# Reading a minibinder's interface with VapC

A lone histidine marks one edge of the binding site on ribonuclease VapC from Devosia, our target. The rest is largely helical, mixing small and hydrophobic side chains with polar and acidic ones. Every structure and binding verdict here comes from computation rather than experiment.

Target sequence, possibly one domain of the protein: MIGVDTNVLVRVFVDEAPEQTSAALHLLSGLSQDNPAFVGTIVLIELAWVLKRSYGFDDNAILAAVDSLLESANIEIEHADMVQAAVSTAHEHGSDLADSLIALSAVAAGASKVVTFDKNAAKRIAGMELLA

Starting minibinder, 93 residues: MEDEKIKKALKKAVKKFAKYFPEEVKGFDVEEFLEDEDITVEDGVEFGKKMAKESGSKEIANIFFLKFLFYASSDEELGKLAKELLAKYRAEQ

The predicted pose of the binder on its target:
Amino acid sequence: MIGVDTNVLVRVFVDEAPEQTSAALHLLSGLSQDNPAFVGTIVLIELAWVLKRSYGFDDNAILAAVDSLLESANIEIEHADMVQAAVSTAHEHGSDLADSLIALSAVAAGASKVVTFDKNAAKRIAGMELLA
Amino acid sequence: MEDEKIKKALKKAVKKFAKYFPEEVKGFDVEEFLEDEDITVEDGVEFGKKMAKESGSKEIANIFFLKFLFYASSDEELGKLAKELLAKYRAEQ
Repeated sequence: MIGVDTNVLVRVFVDEAPEQTSAALHLLSGLSQDNPAFVGTIVLIELAWVLKRSYGFDDNAILAAVDSLLESANIEIEHADMVQAAVSTAHEHGSDLADSLIALSAVAAGASKVVTFDKNAAKRIAGMELLA
Repeated sequence: MEDEKIKKALKKAVKKFAKYFPEEVKGFDVEEFLEDEDITVEDGVEFGKKMAKESGSKEIANIFFLKFLFYASSDEELGKLAKELLAKYRAEQ
């Protein structure tokens, strides 16, 4: 099992550096159920942010990208069930994936709520409350 | 048997793509595609090219080809074909 950093996944989804893209796709083709890639939750949050801010992906494109990783037999996602729930919730409510992960991870830790200054997050995400 | 795996992977990729890109697939009859027993890899490539045109985004269409690649990757020959098709698509952009 090998860990995959954010920039490797960026090269998979964004064809901007052909040599790095070729290396990233070669890595993915060499994976197996006995030798999968590992993708941590921190990496997924960073990926979502980079795709949005640096490459102009909208929320649905980000969700579709993360869903592709979840659907891969040879990629192990840290807390995969929670990530899948976050993707589904974010898609259903038209909300940010990272905010859904923040809320779900806080609930998993036993938090009663998450406080935020983000009016849209507080409105759309169960368990988030505006701090006014 | 490989044709059945290809058809399954293509249909799954189209279905999941359409879930996230409903506006982009609006001019494409997704239901007819999913019910068609005779779809081919070429039909999948044409879908991806149409999505690039409708979205104006090569990155959005790239997501479709990657979904197909990930679904096909459990079979070595299909995975190789899917990588070749993705590489061809990217080179034509």

In each round, a script mutates the best design so far, called the parent, and the variant is compared with it. Mutations are always in the binder.

## The end of helix 1 and the loop beyond

Round 1. Does F21Y make the binder bind the target better?

Prediction: No, it binds far worse. Binder F21, in the loop after helix 1, packs against target N60, A61 and A64. Tyrosine adds only a hydroxyl, yet the variant cannot be placed reliably on the target, so its new contacts are unknown. The small alanines may offer a close fit with no partner for a polar tip.

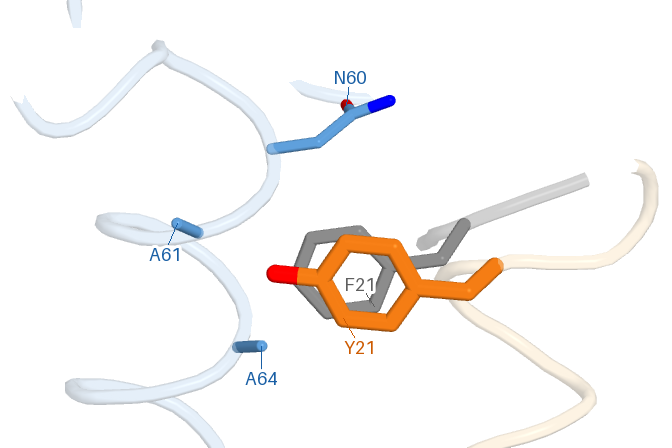
F21Y beside target N60, A61 and A64, with the old side chain gray, the new one orange and target residues blue. In every panel, a dashed line is a polar contact in that particular model; the description keeps to bonds found in a majority of the models.

Round 2. Do Y20K, F21L and E59Q together help or harm binding?

Prediction: They harm it greatly. Binder Y20, on helix 1, lies against target L63, A64, D67 and H91 and hydrogen-bonds to N60 through a backbone contact. Binder E59, on helix 5, rests on target F57. No dependable model of the complex emerges. Losing two adjacent rings is a plausible cause, but the three mutations cannot be judged separately.

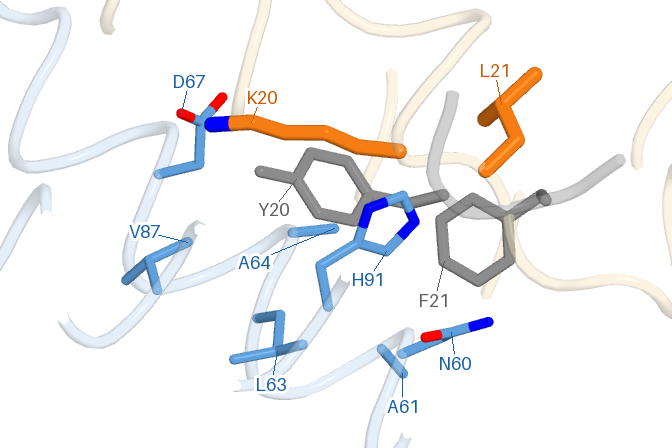
Y20K and F21L laid onto the parent's pose, near target N60, A61, L63, A64, D67 and H91.

## The tip of helix 6

Round 3. Does the R90H variant bind more tightly than the parent?

Prediction: No, binding is weaker. Binder R90, on helix 6, hydrogen-bonds to the backbone of target V12 and lies against D15. Histidine is shorter and mostly uncharged, so it probably cannot make the same reach, though the variant's position is too uncertain to confirm this.

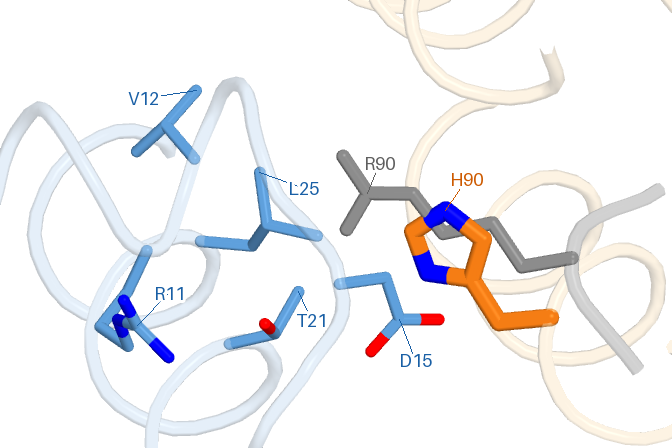
R90H near target R11, V12 and D15.

## Helix 1 and the surrounding contacts

Round 4. After K16L, does the binder attach better than before?

Prediction: No, it attaches about as before. Binder K16, on helix 1, forms a salt bridge with target E71, whereas leucine packs against target D67 and S68. Binder K67 loses its salt bridge to target D67 and its hydrogen bonds to A64 and S68, but now packs on S68. Meanwhile, binder K19 pairs with target D67, and binder L69 meets target L25. Gains and losses seem to cancel, and the parent keeps K16.

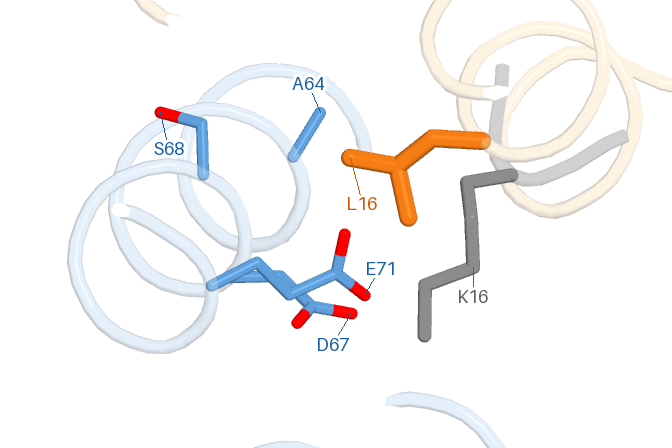
K16L beside target A64, D67, S68 and E71.

Round 5. Is combining F21M, K83R and R90N a good or bad idea for binding?

Prediction: A bad idea, as affinity drops sharply. Methionine replaces the flat ring on the target's alanines with a flexible chain, and asparagine shortens the side chain that reaches target V12. Binder K83, on helix 6, only grazes target S29. With no trustworthy pose, the blame stays shared, although positions 21 and 90 have each proved sensitive alone.

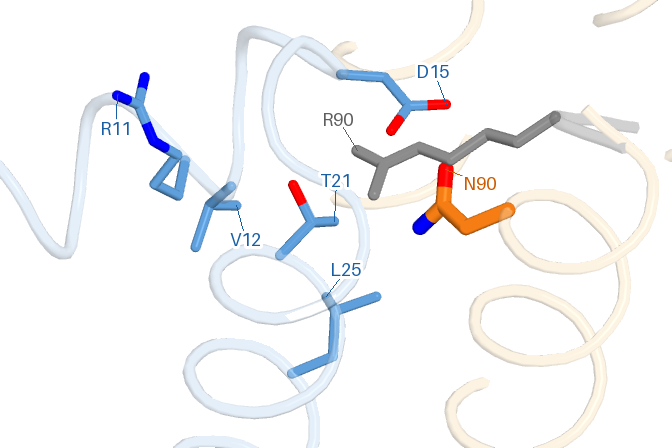
R90N near target R11, V12 and D15.

Round 6. Does F21R improve binding to the target?

Prediction: No, binding is much worse. Arginine puts a charge where phenylalanine covers the methyl groups of target A61 and A64, and the variant finds no convincing placement. Like round 1, this suggests that the patch suits a wholly nonpolar ring.

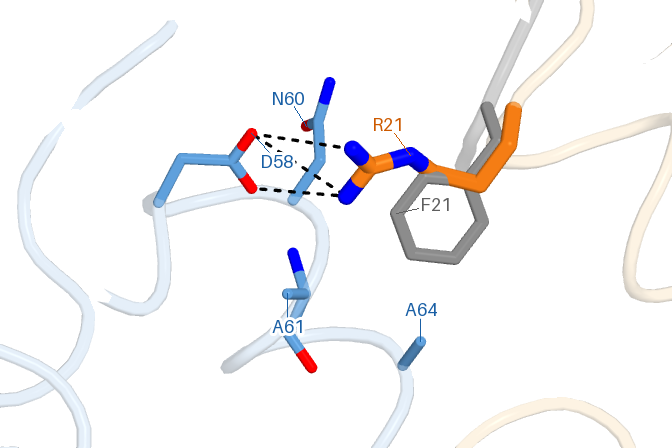
F21R near target D58, N60, A61 and A64.

## Where helices 1 and 5 meet the target

Round 7. Do Y20V, L66Y and R90G help or harm?

Prediction: They do serious harm. Valine offers much less surface to target L63 and H91, and glycine has no side chain to reach target V12. Binder L66, on helix 5, packs against target V12 and F13, where tyrosine might be too bulky. The bound arrangement is unresolved, and any of the three could contribute.

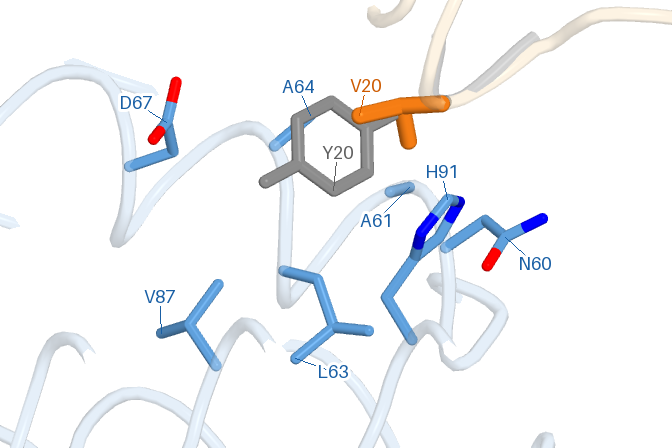
Y20V laid onto the parent's pose, near target N60, L63, A64, D67 and H91.

Round 8. With K16L, Y20E and F70L, is binding tighter than the parent's?

Prediction: No, it is far weaker. Binder F70, on helix 5, sits among target L28, S68, S72 and I75, a space leucine would fill less fully. Glutamate at position 20 would bring a negative charge close to target D67. No reliable pose tests these ideas, but K16L is neutral alone, so suspicion falls on its companions.

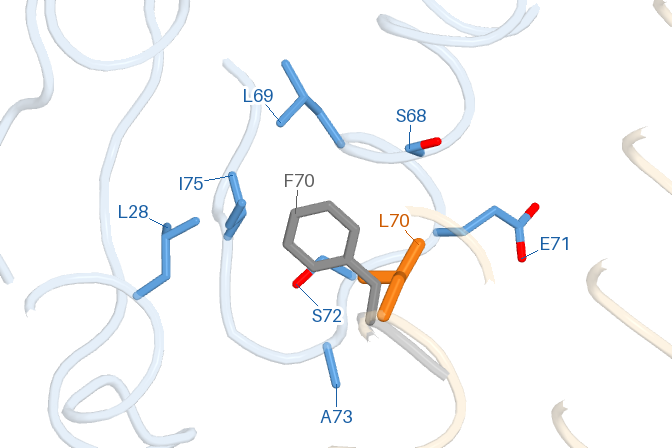
F70L laid onto the parent's pose, among target L28, S68, S72 and I75.

Round 9. After K16F, Y20F and K67E, does the binder attach better?

Prediction: No, it attaches less well. Binder K67, on helix 5, pairs with target D67 and hydrogen-bonds to A64 and S68. Glutamate there could turn attraction into repulsion, while K16F removes a salt bridge to target E71. Y20F keeps the ring and drops the hydroxyl. The modelled complex is uncertain, and the hydroxyl's own worth remains unknown.

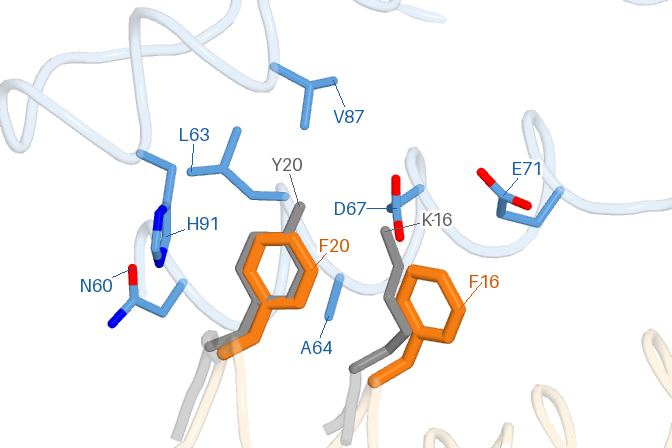
Y20F and K16F near target L63, A64, D67, E71 and H91.

## The ring at position 70 and its neighbor

Round 10. Are F70E, Y71I and R90L a good or bad idea?

Prediction: A bad idea, since binding drops. F70E brings a charge toward the hydrophobic target residues L28 and I75. Y71I replaces the helix 5 ring that rests on target E71, and leucine at position 90 has no side-chain donor for the backbone of target V12. The variant lacks a dependable pose, and the costs cannot be separated.

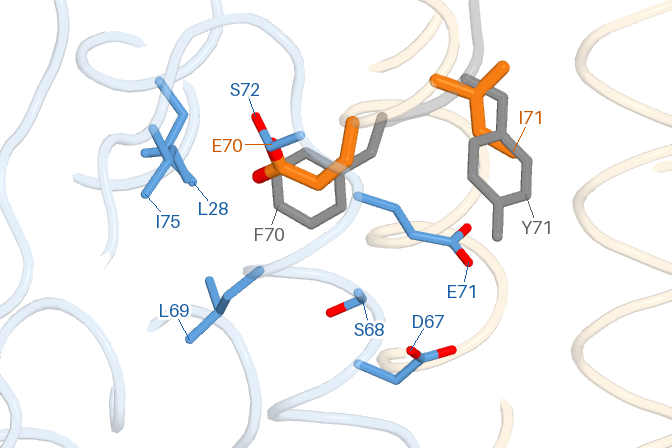
F70E and Y71I near target L28, S68, E71, S72 and I75.

Round 11. Do F70T, Y71R and R90N make the binder bind better?

Prediction: No, it binds worse. Arginine at binder position 71 could in principle pair with target E71, but no credible placement shows this. Any benefit may be outweighed by shrinking both the ring beside target I75 and the side chain that reaches target V12.

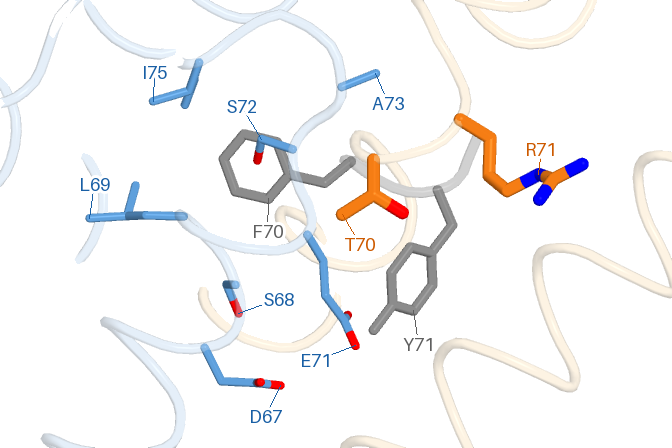
F70T and Y71R near target S68, E71, S72 and I75.

## The aromatic positions 20 and 70

Round 12. Does Y20K alone help or harm binding?

Prediction: It harms it. Lysine might seem a natural partner for target D67, but its thin chain probably cannot replace a ring spread across target L63, A64 and H91. The variant's position on the target is unresolved. This mutation may account for part of the larger loss in round 2.

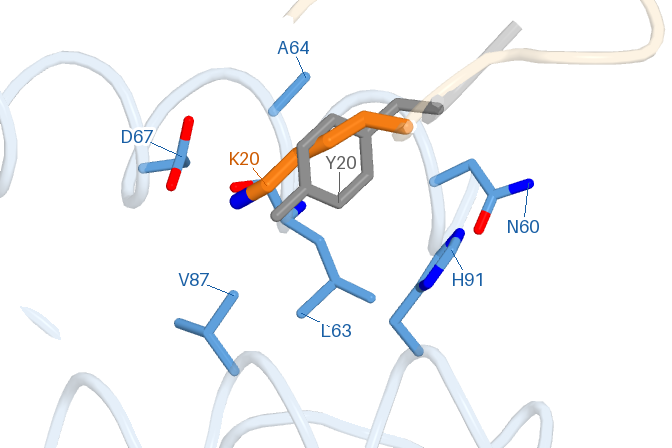
Y20K laid onto the parent's pose, near target L63, A64, D67 and H91.

Round 13. Does the F70Y variant bind more tightly than the parent?

Prediction: No, binding is much weaker. Phenylalanine nestles against target L28 and I75, while the tyrosine variant yields no reliable complex. The nearby target serines apparently do not compensate for the added hydroxyl, which may be crowded or buried without a partner.

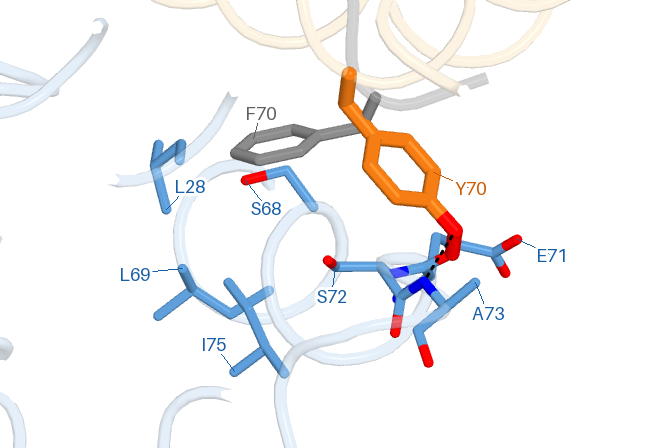
F70Y among target L28, S68, S72 and I75.

Round 14. After Y20R, does the binder attach better than before?

Prediction: No, it attaches far less well. Arginine has a flat tip and a charge opposite to target D67, yet no convincing pose results. As with lysine, charge seems a poor substitute for tyrosine's packing against target L63, A64 and H91.

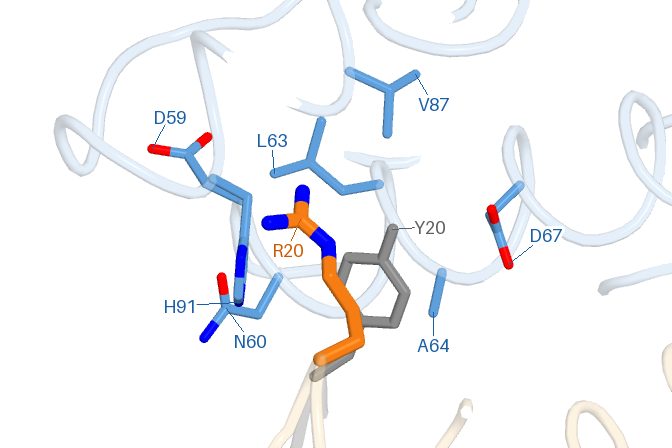
Y20R laid onto the parent's pose, near target N60, L63, D67 and H91.

Round 15. Is F70Y with K83R and R90E a good or bad idea?

Prediction: A bad idea, as affinity falls. Alongside the hydroxyl at position 70 and a longer side chain near target S29, R90E places a negative charge by target D15 and removes the donor to V12. The loss is milder than with F70Y alone. With neither variant placed reliably, contacts cannot explain why.

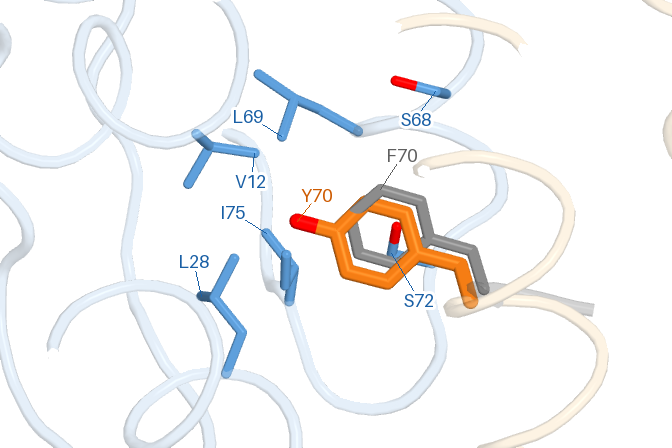
F70Y near target L28, S68, S72 and I75.

## Around the target's D67 and E71

Round 16. Do K12R, Y71S and S74A make the binder bind better?

Prediction: Yes, binding goes up greatly. On helix 1, binder K12's salt bridge to target E71 gives way to a glancing arginine contact. Binder S71 only brushes that glutamate, where tyrosine packs against it. Loop residue S74 has no steady contact, and its replacement just grazes target A73 and N74.

Elsewhere, binder S73 gains hydrogen bonds to target S72 and N74, and Y20 reaches target V87. Binder F21 loses contact with target N60, and K67 loses its hydrogen bond to target S68. Perhaps the end of helix 5 settles closer, but the contacts do not fully explain so large a gain or single out one mutation. All three enter the parent.

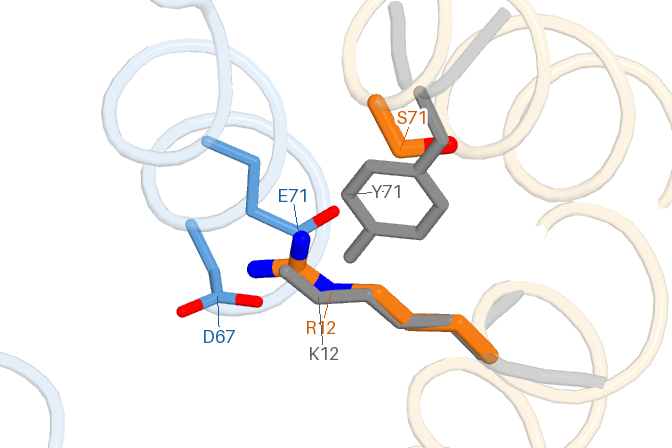
Y71S and K12R beside target D67 and E71.

Round 17. Does K67F help or harm binding?

Prediction: It helps greatly. Binder K67 forms a salt bridge with target D67, hydrogen-bonds to the backbone of A64, and packs on A64 and S68. Phenylalanine gives up the polar bonds and lies across target A64, D67, S68 and E71. Binder Y20 now hydrogen-bonds to target D67 but leaves V87, binder N62 bonds to the backbone of target V12, and F70 meets target E71.

Even acidic side chains have carbon stems for a ring to cover, and this broad packing seems worth more than an exposed salt bridge. K67F is carried forward.

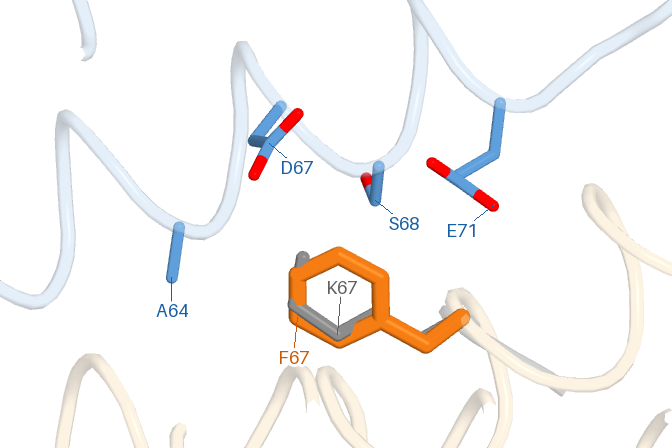
K67F against target A64, D67, S68 and E71.

## The edges of the interface and position 20

Round 18. With E59N, G79K and K83L, does the variant bind more tightly than the parent?

Prediction: Yes, it binds more tightly. Binder N59 rests on target F57 just as glutamate does. On helix 6, G79 has no steady contact, but lysine there packs on target S29 and hydrogen-bonds to the backbone of S29 and L31. Binder K83 by now hydrogen-bonds to S29, and leucine keeps only the packing. Binder S71 also gains a hydrogen bond to target E71. The new reach of K79 is an attractive explanation, though it is never tested alone. The parent takes all three.

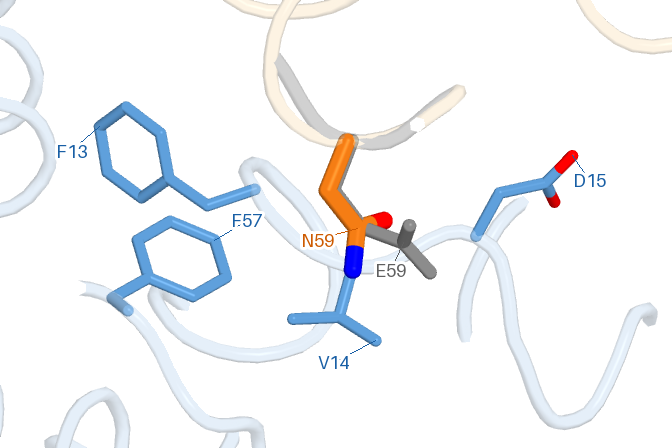
E59N near target F13, V14, D15 and F57.

Round 19. After Y20A, does the binder attach better than before?

Prediction: No, it attaches far less well. Tyrosine packs on target L63, A64, D67 and H91 and hydrogen-bonds to N60 and D67. Alanine makes only faint contact with N60, A64 and H91. Binder K19 loses its backbone hydrogen bond to target H91, and K16 shifts its packing from target D67 to E71. The ring appears to support its neighbors' contacts too, and the parent keeps it.

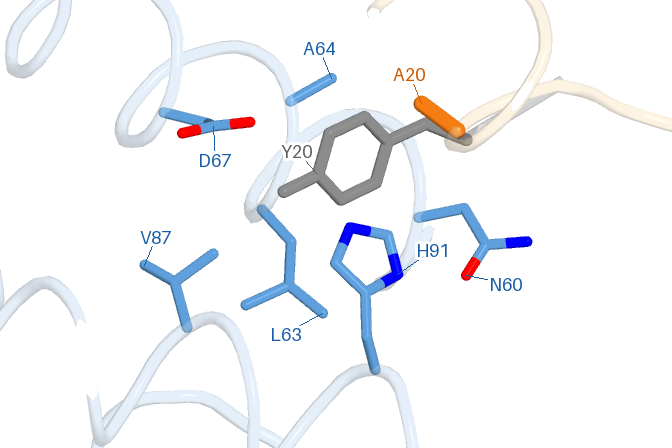
Y20A near target N60, L63, A64, D67 and H91.

## The whole interface

The best design is the round 18 variant, carrying K12R, E59N, K67F, Y71S, S74A, G79K and K83L. Its interface is modelled with confidence, and it is predicted to bind far better than the start.

Final sequence: MEDEKIKKALKRAVKKFAKYFPEEVKGFDVEEFLEDEDITVEDGVEFGKKMAKESGSKNIANIFFLFFLFSASADEELKKLALELLAKYRAEQ

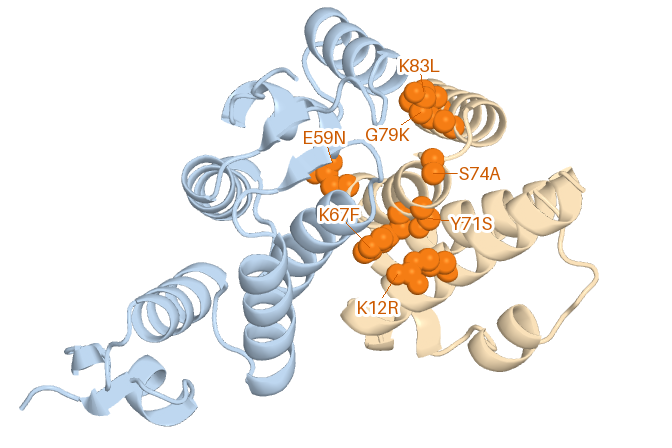
The final complex, with the target pale blue, the binder pale orange and side chains that differ from the start shown as orange spheres.

The predictions favor aromatic side chains along the target's stretch from N60 to I75. Binder Y20 spans target L63, A64, D67 and H91, while F21 covers A61 and A64. Binder F67 lies across target A64, D67, S68 and E71, and F70 reaches L28 and I75. Binder I63 and L66 add hydrophobic packing, though neither is tested alone.

Around these, the models favor long, positive side chains. Binder R90 reaches the backbone of target V12, and K79 reaches those of S29 and L31. Binder R12 and K16 both pair with target E71 in the final model, although K16 is replaceable in the starting design. Small residues at binder positions 71 and 74 are favored as part of a group with R12.

The predictions argue against adding a hydroxyl at binder position 21 or 70, putting a charge at 20 or 21, or shortening 20 or 90. Near this target's acidic residues, they favor a well-fitted ring over a lysine at both positions 20 and 67.